Interviewer: What surface does this nanobody cover on its target, the DUF664 domain-containing protein from Micromonospora?

Designer: A mostly helical face, where charged side chains surround a patch of valines and a cysteine. All the structures and binding effects we discuss are computed predictions, not laboratory measurements.

Interviewer: Here is the target: MSLRTYAADEREMLLVFLQRQRDQVVCGVADFPEDARRVATPNGLTVPRLVCHLRDVERCWLRRWFAGEKDLAAFGLDTDDLGVPPTPDRVPLPELVEAYVAESRRCDEVVAAHGLDDVAANGRHTLRWILHHLVAETARHLGHLDLLREAAAGGPADGPVDGGATVITPAPAVRPRTGASPR

And the starting nanobody: QVQLVESGGGLVQPGGSLRLSCAASGFTFKRGIMGWYRQAPGKQRELVARFYGGKFKDYADSVKGRFTISGDNAKNTVYLQMNSLKPEDTAVYYCNAIDFGGGGSGDGYEYWGQGTQVTVSS

Numbering is sequential along each chain, with no antibody scheme. Each mutant makes one change to the incumbent, the best design so far. The binder's Glu110, in CDR3, forms a salt bridge with the target's Arg20. Would Glu110→Asp hurt binding?

Designer: No, it likely has no real effect. The shorter aspartate loses the bridge and only grazes the target's Arg4, so that ion pair seems to add little. The incumbent stays.

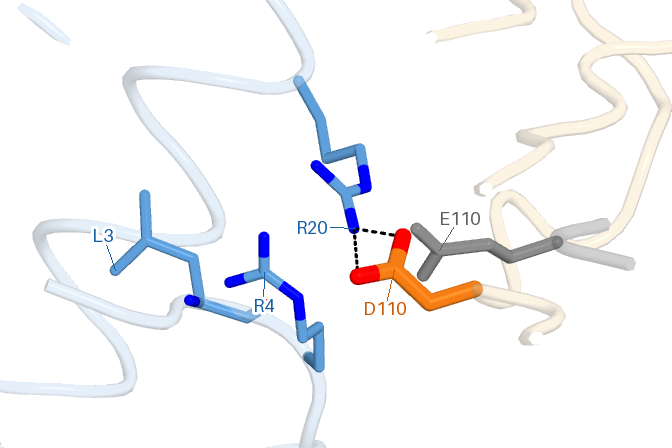
Glu110→Asp near the target's Leu3, Arg4 and Arg20, with the old side chain gray, the new one orange and target residues blue. Here and below, any dashes link polar atoms that lie close in one sampled model; the discussion ignores those that don't recur across predictions.

Interviewer: Asp107, also in CDR3, just brushes the target's Arg20. Is Asp107→Pro predicted to strengthen or weaken binding?

Designer: To strengthen it, so this becomes the incumbent. Proline itself makes no more contact. Elsewhere, the binder's Ile98 and Phe100 settle against the target's Arg20 and its Lys55 against the target's Ala30, though Phe100 leaves Cys27. Proline may usefully stiffen this glycine-rich loop.

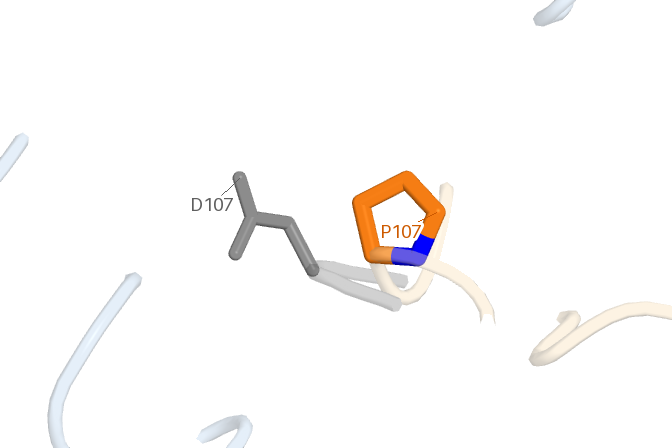
Asp107→Pro, with the old binder laid onto the new pose.

Interviewer: The binder's Arg50, in CDR2, has a salt bridge to the target's Asp23. Is Arg50→Tyr bad news?

Designer: Yes, predicted binding is far worse, and the binder can no longer be placed reliably. The charge is gone, and a rigid ring may fit poorly here, but this mutant can't separate those effects.

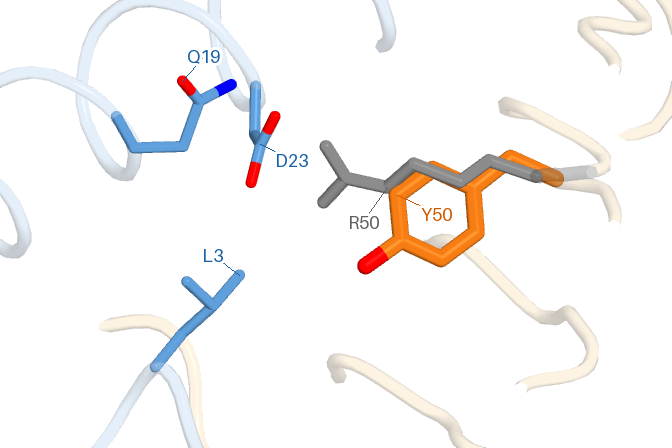
Arg50→Tyr with the target's Leu3, Gln19 and Asp23.

Interviewer: Phe56, in CDR2, rests against the target's Val26, Val97, Glu98 and Val101. Does Phe56→Asn compromise binding relative to the incumbent?

Designer: Yes, it's predicted to, and the binding position becomes uncertain. A small polar amide is presumably a poor cover for valines that suit a broad hydrophobic ring.

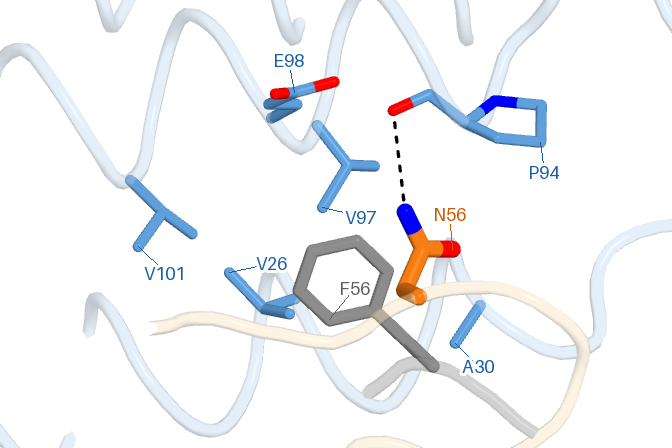
Phe56→Asn with the target's Val26, Ala30, Pro94, Val97, Glu98 and Val101.

Interviewer: Gly103, in CDR3, has no lasting contact with the target. Would Gly103→Glu hurt?

Designer: No, likely no real effect. Glutamate finds no regular partner either and probably faces solvent. The binder's Asp58 picks up contact with the target's Val101, but we keep the incumbent.

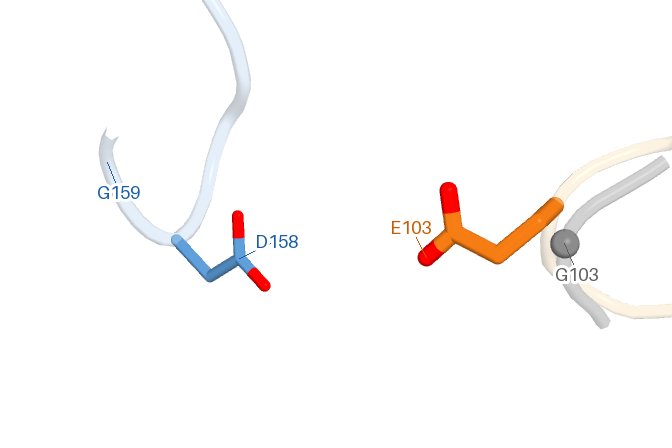
Gly103→Glu with the target's Asp158 and Gly159.

Interviewer: Phe100, in CDR3, lies against the target's Arg20, Asp23 and Gln24. Is Gly's neighbour Phe100→Ser predicted to strengthen or weaken binding?

Designer: To weaken it greatly, leaving no dependable arrangement of the complex. Even polar side chains have carbon stems that a ring can rest on, and serine is probably too small and polar to cover them.

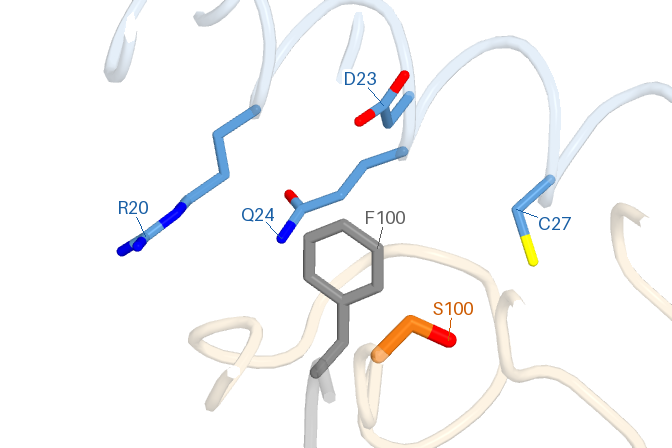
Phe100→Ser with the target's Arg20, Asp23, Gln24 and Cys27.

Interviewer: The backbone of Gly104, in CDR3, hydrogen-bonds to the target's Gln24. Is Gly104→Phe bad news?

Designer: No, the prediction is good news, and we carry it forward. The hydrogen bond survives, while the ring lies across the target's Cys27, Gly28, Asp31 and Arg149. The binder's Phe100 also regains Cys27. Gly28 has no side chain, which probably leaves room for the ring to bury more surface.

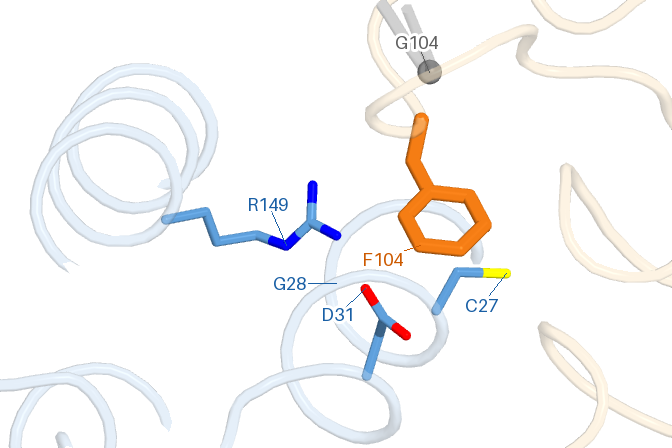
Gly104→Phe with the target's Cys27, Gly28, Asp31 and Arg149, the old binder laid onto the new pose.

Interviewer: Back to the binder's Arg50 and its bridge to the target's Asp23. Does Arg50→Asn compromise binding?

Designer: No, it's predicted to match the incumbent, which stays. Asparagine makes no consistent target contact, so the bridge appears dispensable, at least with Phe104 present. Tyrosine's trouble may have been its shape more than the missing charge.

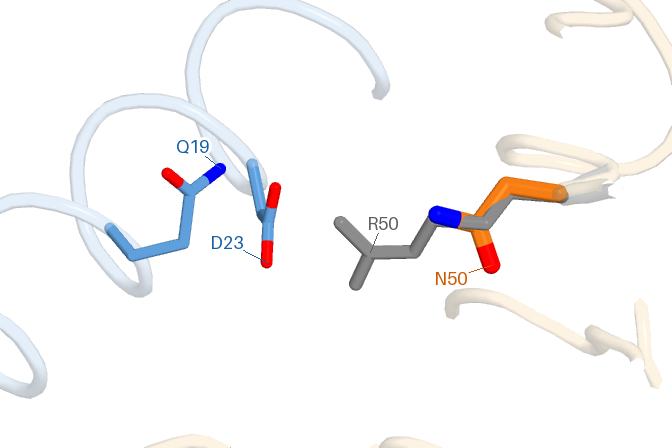
Arg50→Asn with the target's Gln19 and Asp23.

Interviewer: Would Arg50→Pro, replacing that same partner of Asp23, hurt?

Designer: Yes, it's predicted to hurt badly, with no trustworthy placement of the binder. Since asparagine is tolerated, the lost bridge is an unlikely explanation. This position normally lies in a nanobody's beta strand, which proline may distort.

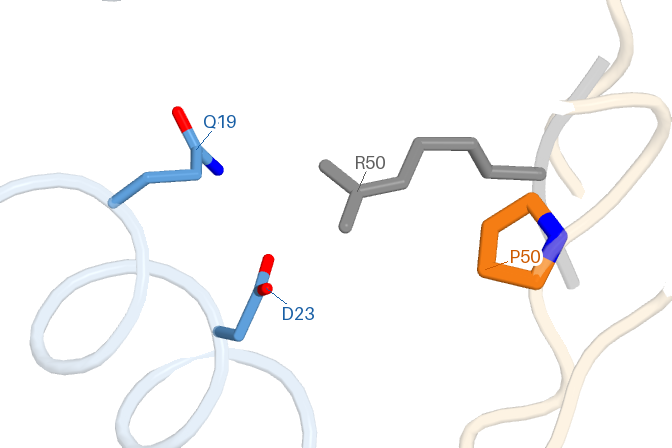
Arg50→Pro with the target's Gln19 and Asp23.

Interviewer: Gly101, in CDR3, keeps no regular hold on the target. Is Gly101→Glu predicted to strengthen or weaken binding?

Designer: To weaken it greatly. Glutamate finds no partner, and although the binder's Asp58 gains the target's Val101, Phe100 comes off Arg20 and Phe104 off Asp31. The loop may need glycine's flexibility here to seat both rings.

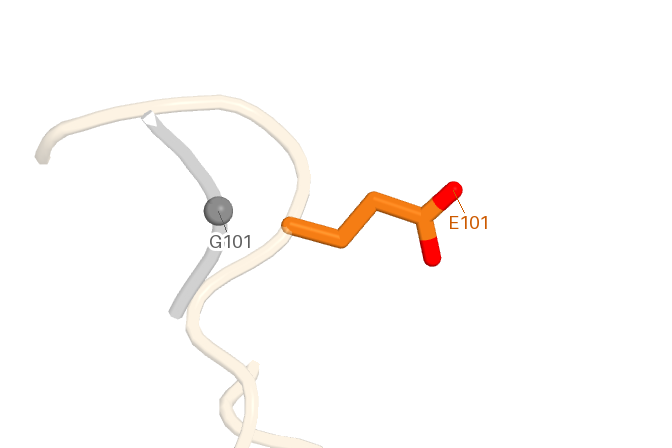
Gly101→Glu, with the old binder laid onto the new pose.

Interviewer: Tyr109, further along CDR3, also lacks a stable target contact. Is Tyr109→Asp bad news?

Designer: Yes, predicted binding falls. Aspartate doesn't engage the target either, and the binder's Phe104 loses its hydrogen bond to the target's Gln24 and its contact with Cys27 and Gly28. Tyrosine perhaps supports the loop's shape from within the binder.

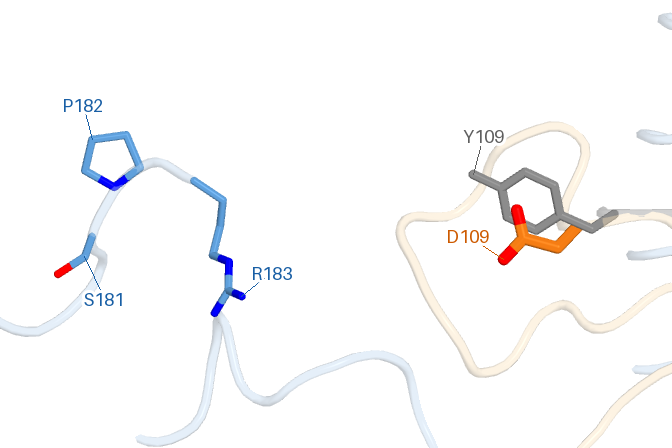
Tyr109→Asp with the target's Ser181, Pro182 and Arg183.

Interviewer: Asp58, in CDR2, forms a salt bridge with the target's Arg105. Does Asp58→Glu compromise binding?

Designer: No, it's a large predicted improvement, and the new incumbent. Glutamate keeps the bridge and also leans on the target's Val101. Its extra methylene plausibly gives better reach and some hydrophobic contact, enough to outweigh the binder's Arg50 now sitting near the similarly charged Arg105.

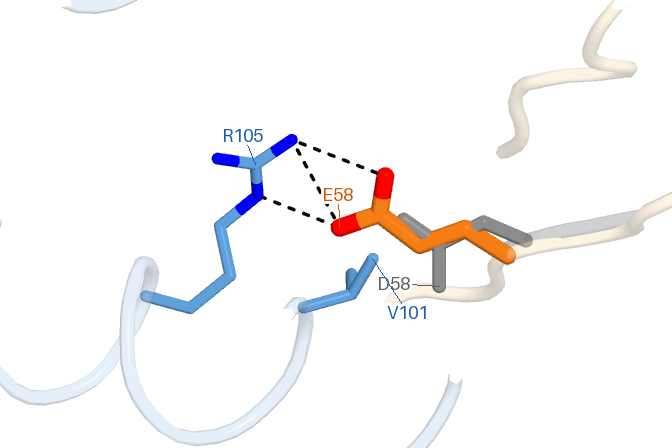
Asp58→Glu with the target's Val101 and Arg105.

Interviewer: Ile33, in CDR1, sits against the target's Asp23 and Cys27. Would Ile33→Glu hurt?

Designer: Yes, it's predicted to hurt severely, and where the binder sits becomes unclear. The change likely swaps a hydrophobic contact for a partly buried negative charge beside another one, on Asp23.

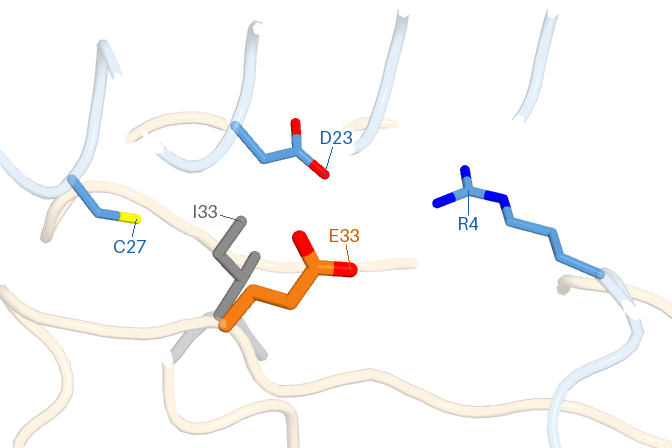
Ile33→Glu with the target's Arg4, Asp23 and Cys27.

Interviewer: The binder's Arg50 now bridges to the target's Asp23 while lying close to its Arg105. Is Arg50→Asp predicted to strengthen or weaken binding?

Designer: To weaken it greatly, with no settled binding position. Neutral asparagine is about the same size and is tolerated in an earlier incumbent, so repulsion from Asp23 is the likely cause.

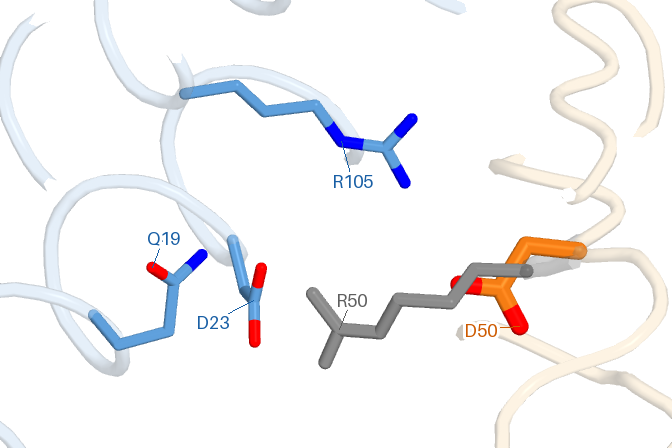
Arg50→Asp with the target's Gln19, Asp23 and Arg105.

Interviewer: Ile98, in CDR3, touches the target's Arg20. Is Ile98→Leu bad news?

Designer: Yes, very bad news in the prediction. Leucine touches both Arg20 and Asp23, and the backbone of the binder's Pro107 gains a hydrogen bond to Arg20, but the binder shifts. Its Phe104 loses the target's Gln24 and Cys27, and its Gly103 loses a backbone hydrogen bond the incumbent makes to Arg149. Moving a side-chain branch seems enough to unseat the loop.

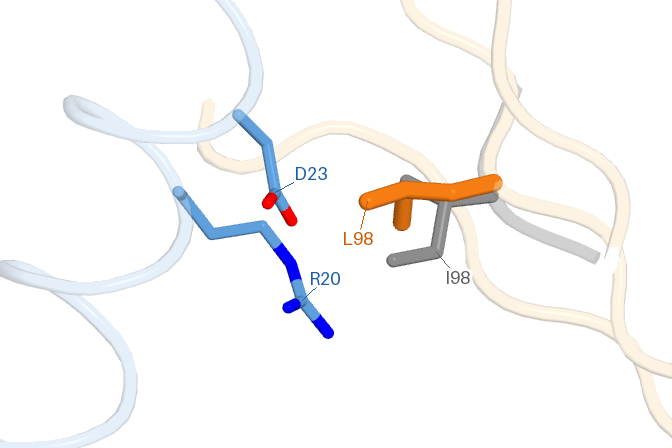
Ile98→Leu with the target's Arg20 and Asp23.

Interviewer: Return to the binder's Phe100, against the target's Arg20, Asp23 and Gln24. Does Phe100→His compromise binding?

Designer: Yes, heavily, by prediction. Histidine keeps only Gln24. The binder's Lys55 also leaves the target's Ala30, Gly103 loses Arg149, and Phe104 loses Cys27. Taken with serine, this suggests the site needs phenylalanine's size and hydrophobicity, which a smaller polar ring can't supply.

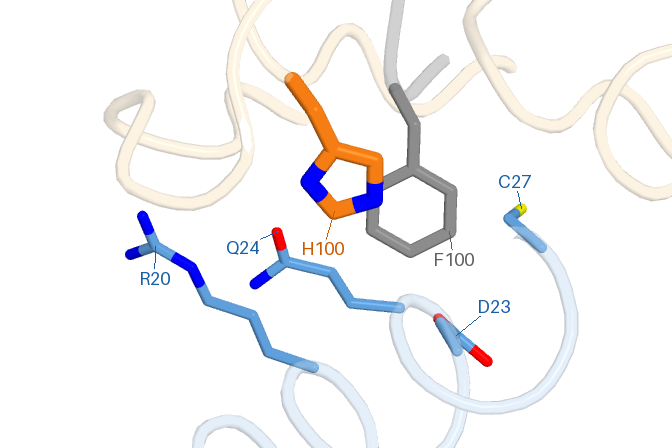
Phe100→His with the target's Arg20, Asp23, Gln24 and Cys27.

Interviewer: Gly106, in CDR3, hydrogen-bonds through its backbone to the target's Gln24. Would Gly106→Ala hurt?

Designer: Yes, it's predicted to. That bond disappears, as do the binder's links from Gly103 to the target's Arg149 and from Phe104 to Gln24 and Cys27. The backbone may take a shape here that even a methyl group disfavors.

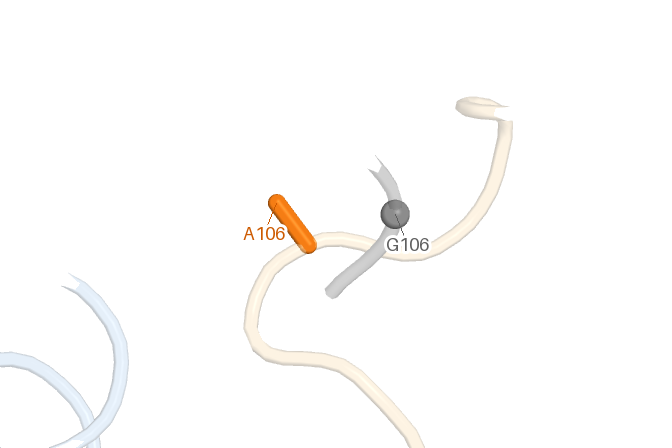
Gly106→Ala, with the old binder laid onto the new pose.

Interviewer: Gly53, in CDR2, only skims the target's Cys27. Is Gly53→Ala predicted to strengthen or weaken binding?

Designer: To strengthen it, and the change is kept. Alanine makes firm contact with Cys27, its methyl probably filling a small gap beside that fairly hydrophobic side chain.

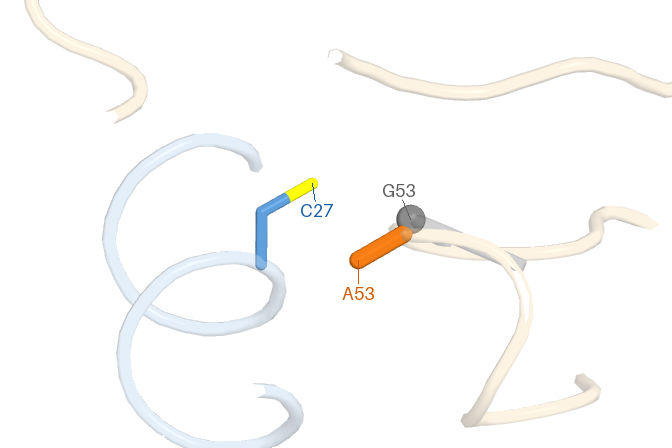
Gly53→Ala with the target's Cys27.

Interviewer: Which design is best overall?

Designer: The one combining Asp107→Pro, Gly104→Phe, Asp58→Glu and Gly53→Ala. It is predicted to bind far better than the start, and its interface is modelled with confidence.

Its sequence is: QVQLVESGGGLVQPGGSLRLSCAASGFTFKRGIMGWYRQAPGKQRELVARFYAGKFKEYADSVKGRFTISGDNAKNTVYLQMNSLKPEDTAVYYCNAIDFGGGFSGPGYEYWGQGTQVTVSS

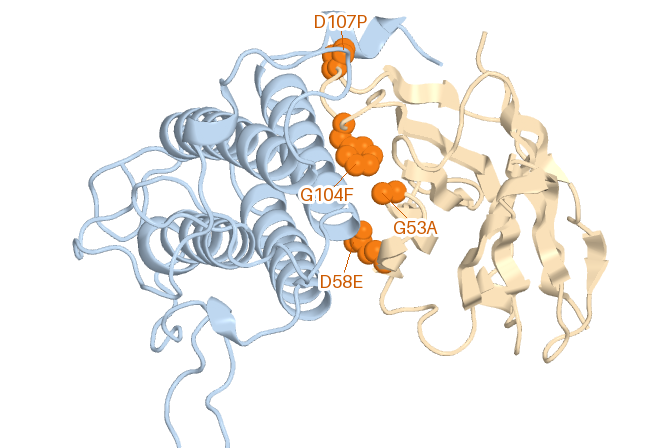
The final complex, with the target pale blue, the binder pale orange and side chains that differ from the start as orange spheres.

Interviewer: So what does this target want from a binder?

Designer: The predictions favor hydrophobic cover for the helix carrying the target's Asp23 and Cys27, supplied by the binder's Ile33, Tyr52, Ala53, Phe100 and Phe104. The binder's Phe56 covers the valine patch, and Ile98 fits against the target's Arg20 in a way leucine doesn't reproduce. At binder position 58, they favor glutamate, long enough to touch the target's Val101 while pairing with Arg105. The salt bridges from the binder's Arg50 and Glu110 appear to matter less.

They also favor a CDR3 shaped to hydrogen-bond through its backbone to the target's Gln24 and Arg149, with Gly101, Gly106, Pro107 and Tyr109 apparently supporting it. They argue against acids at binder positions 33 and 50 near the target's Asp23, tyrosine or proline at 50, smaller polar residues at 56 and 100, and replacing those loop-supporting residues, even ones that hardly meet the target.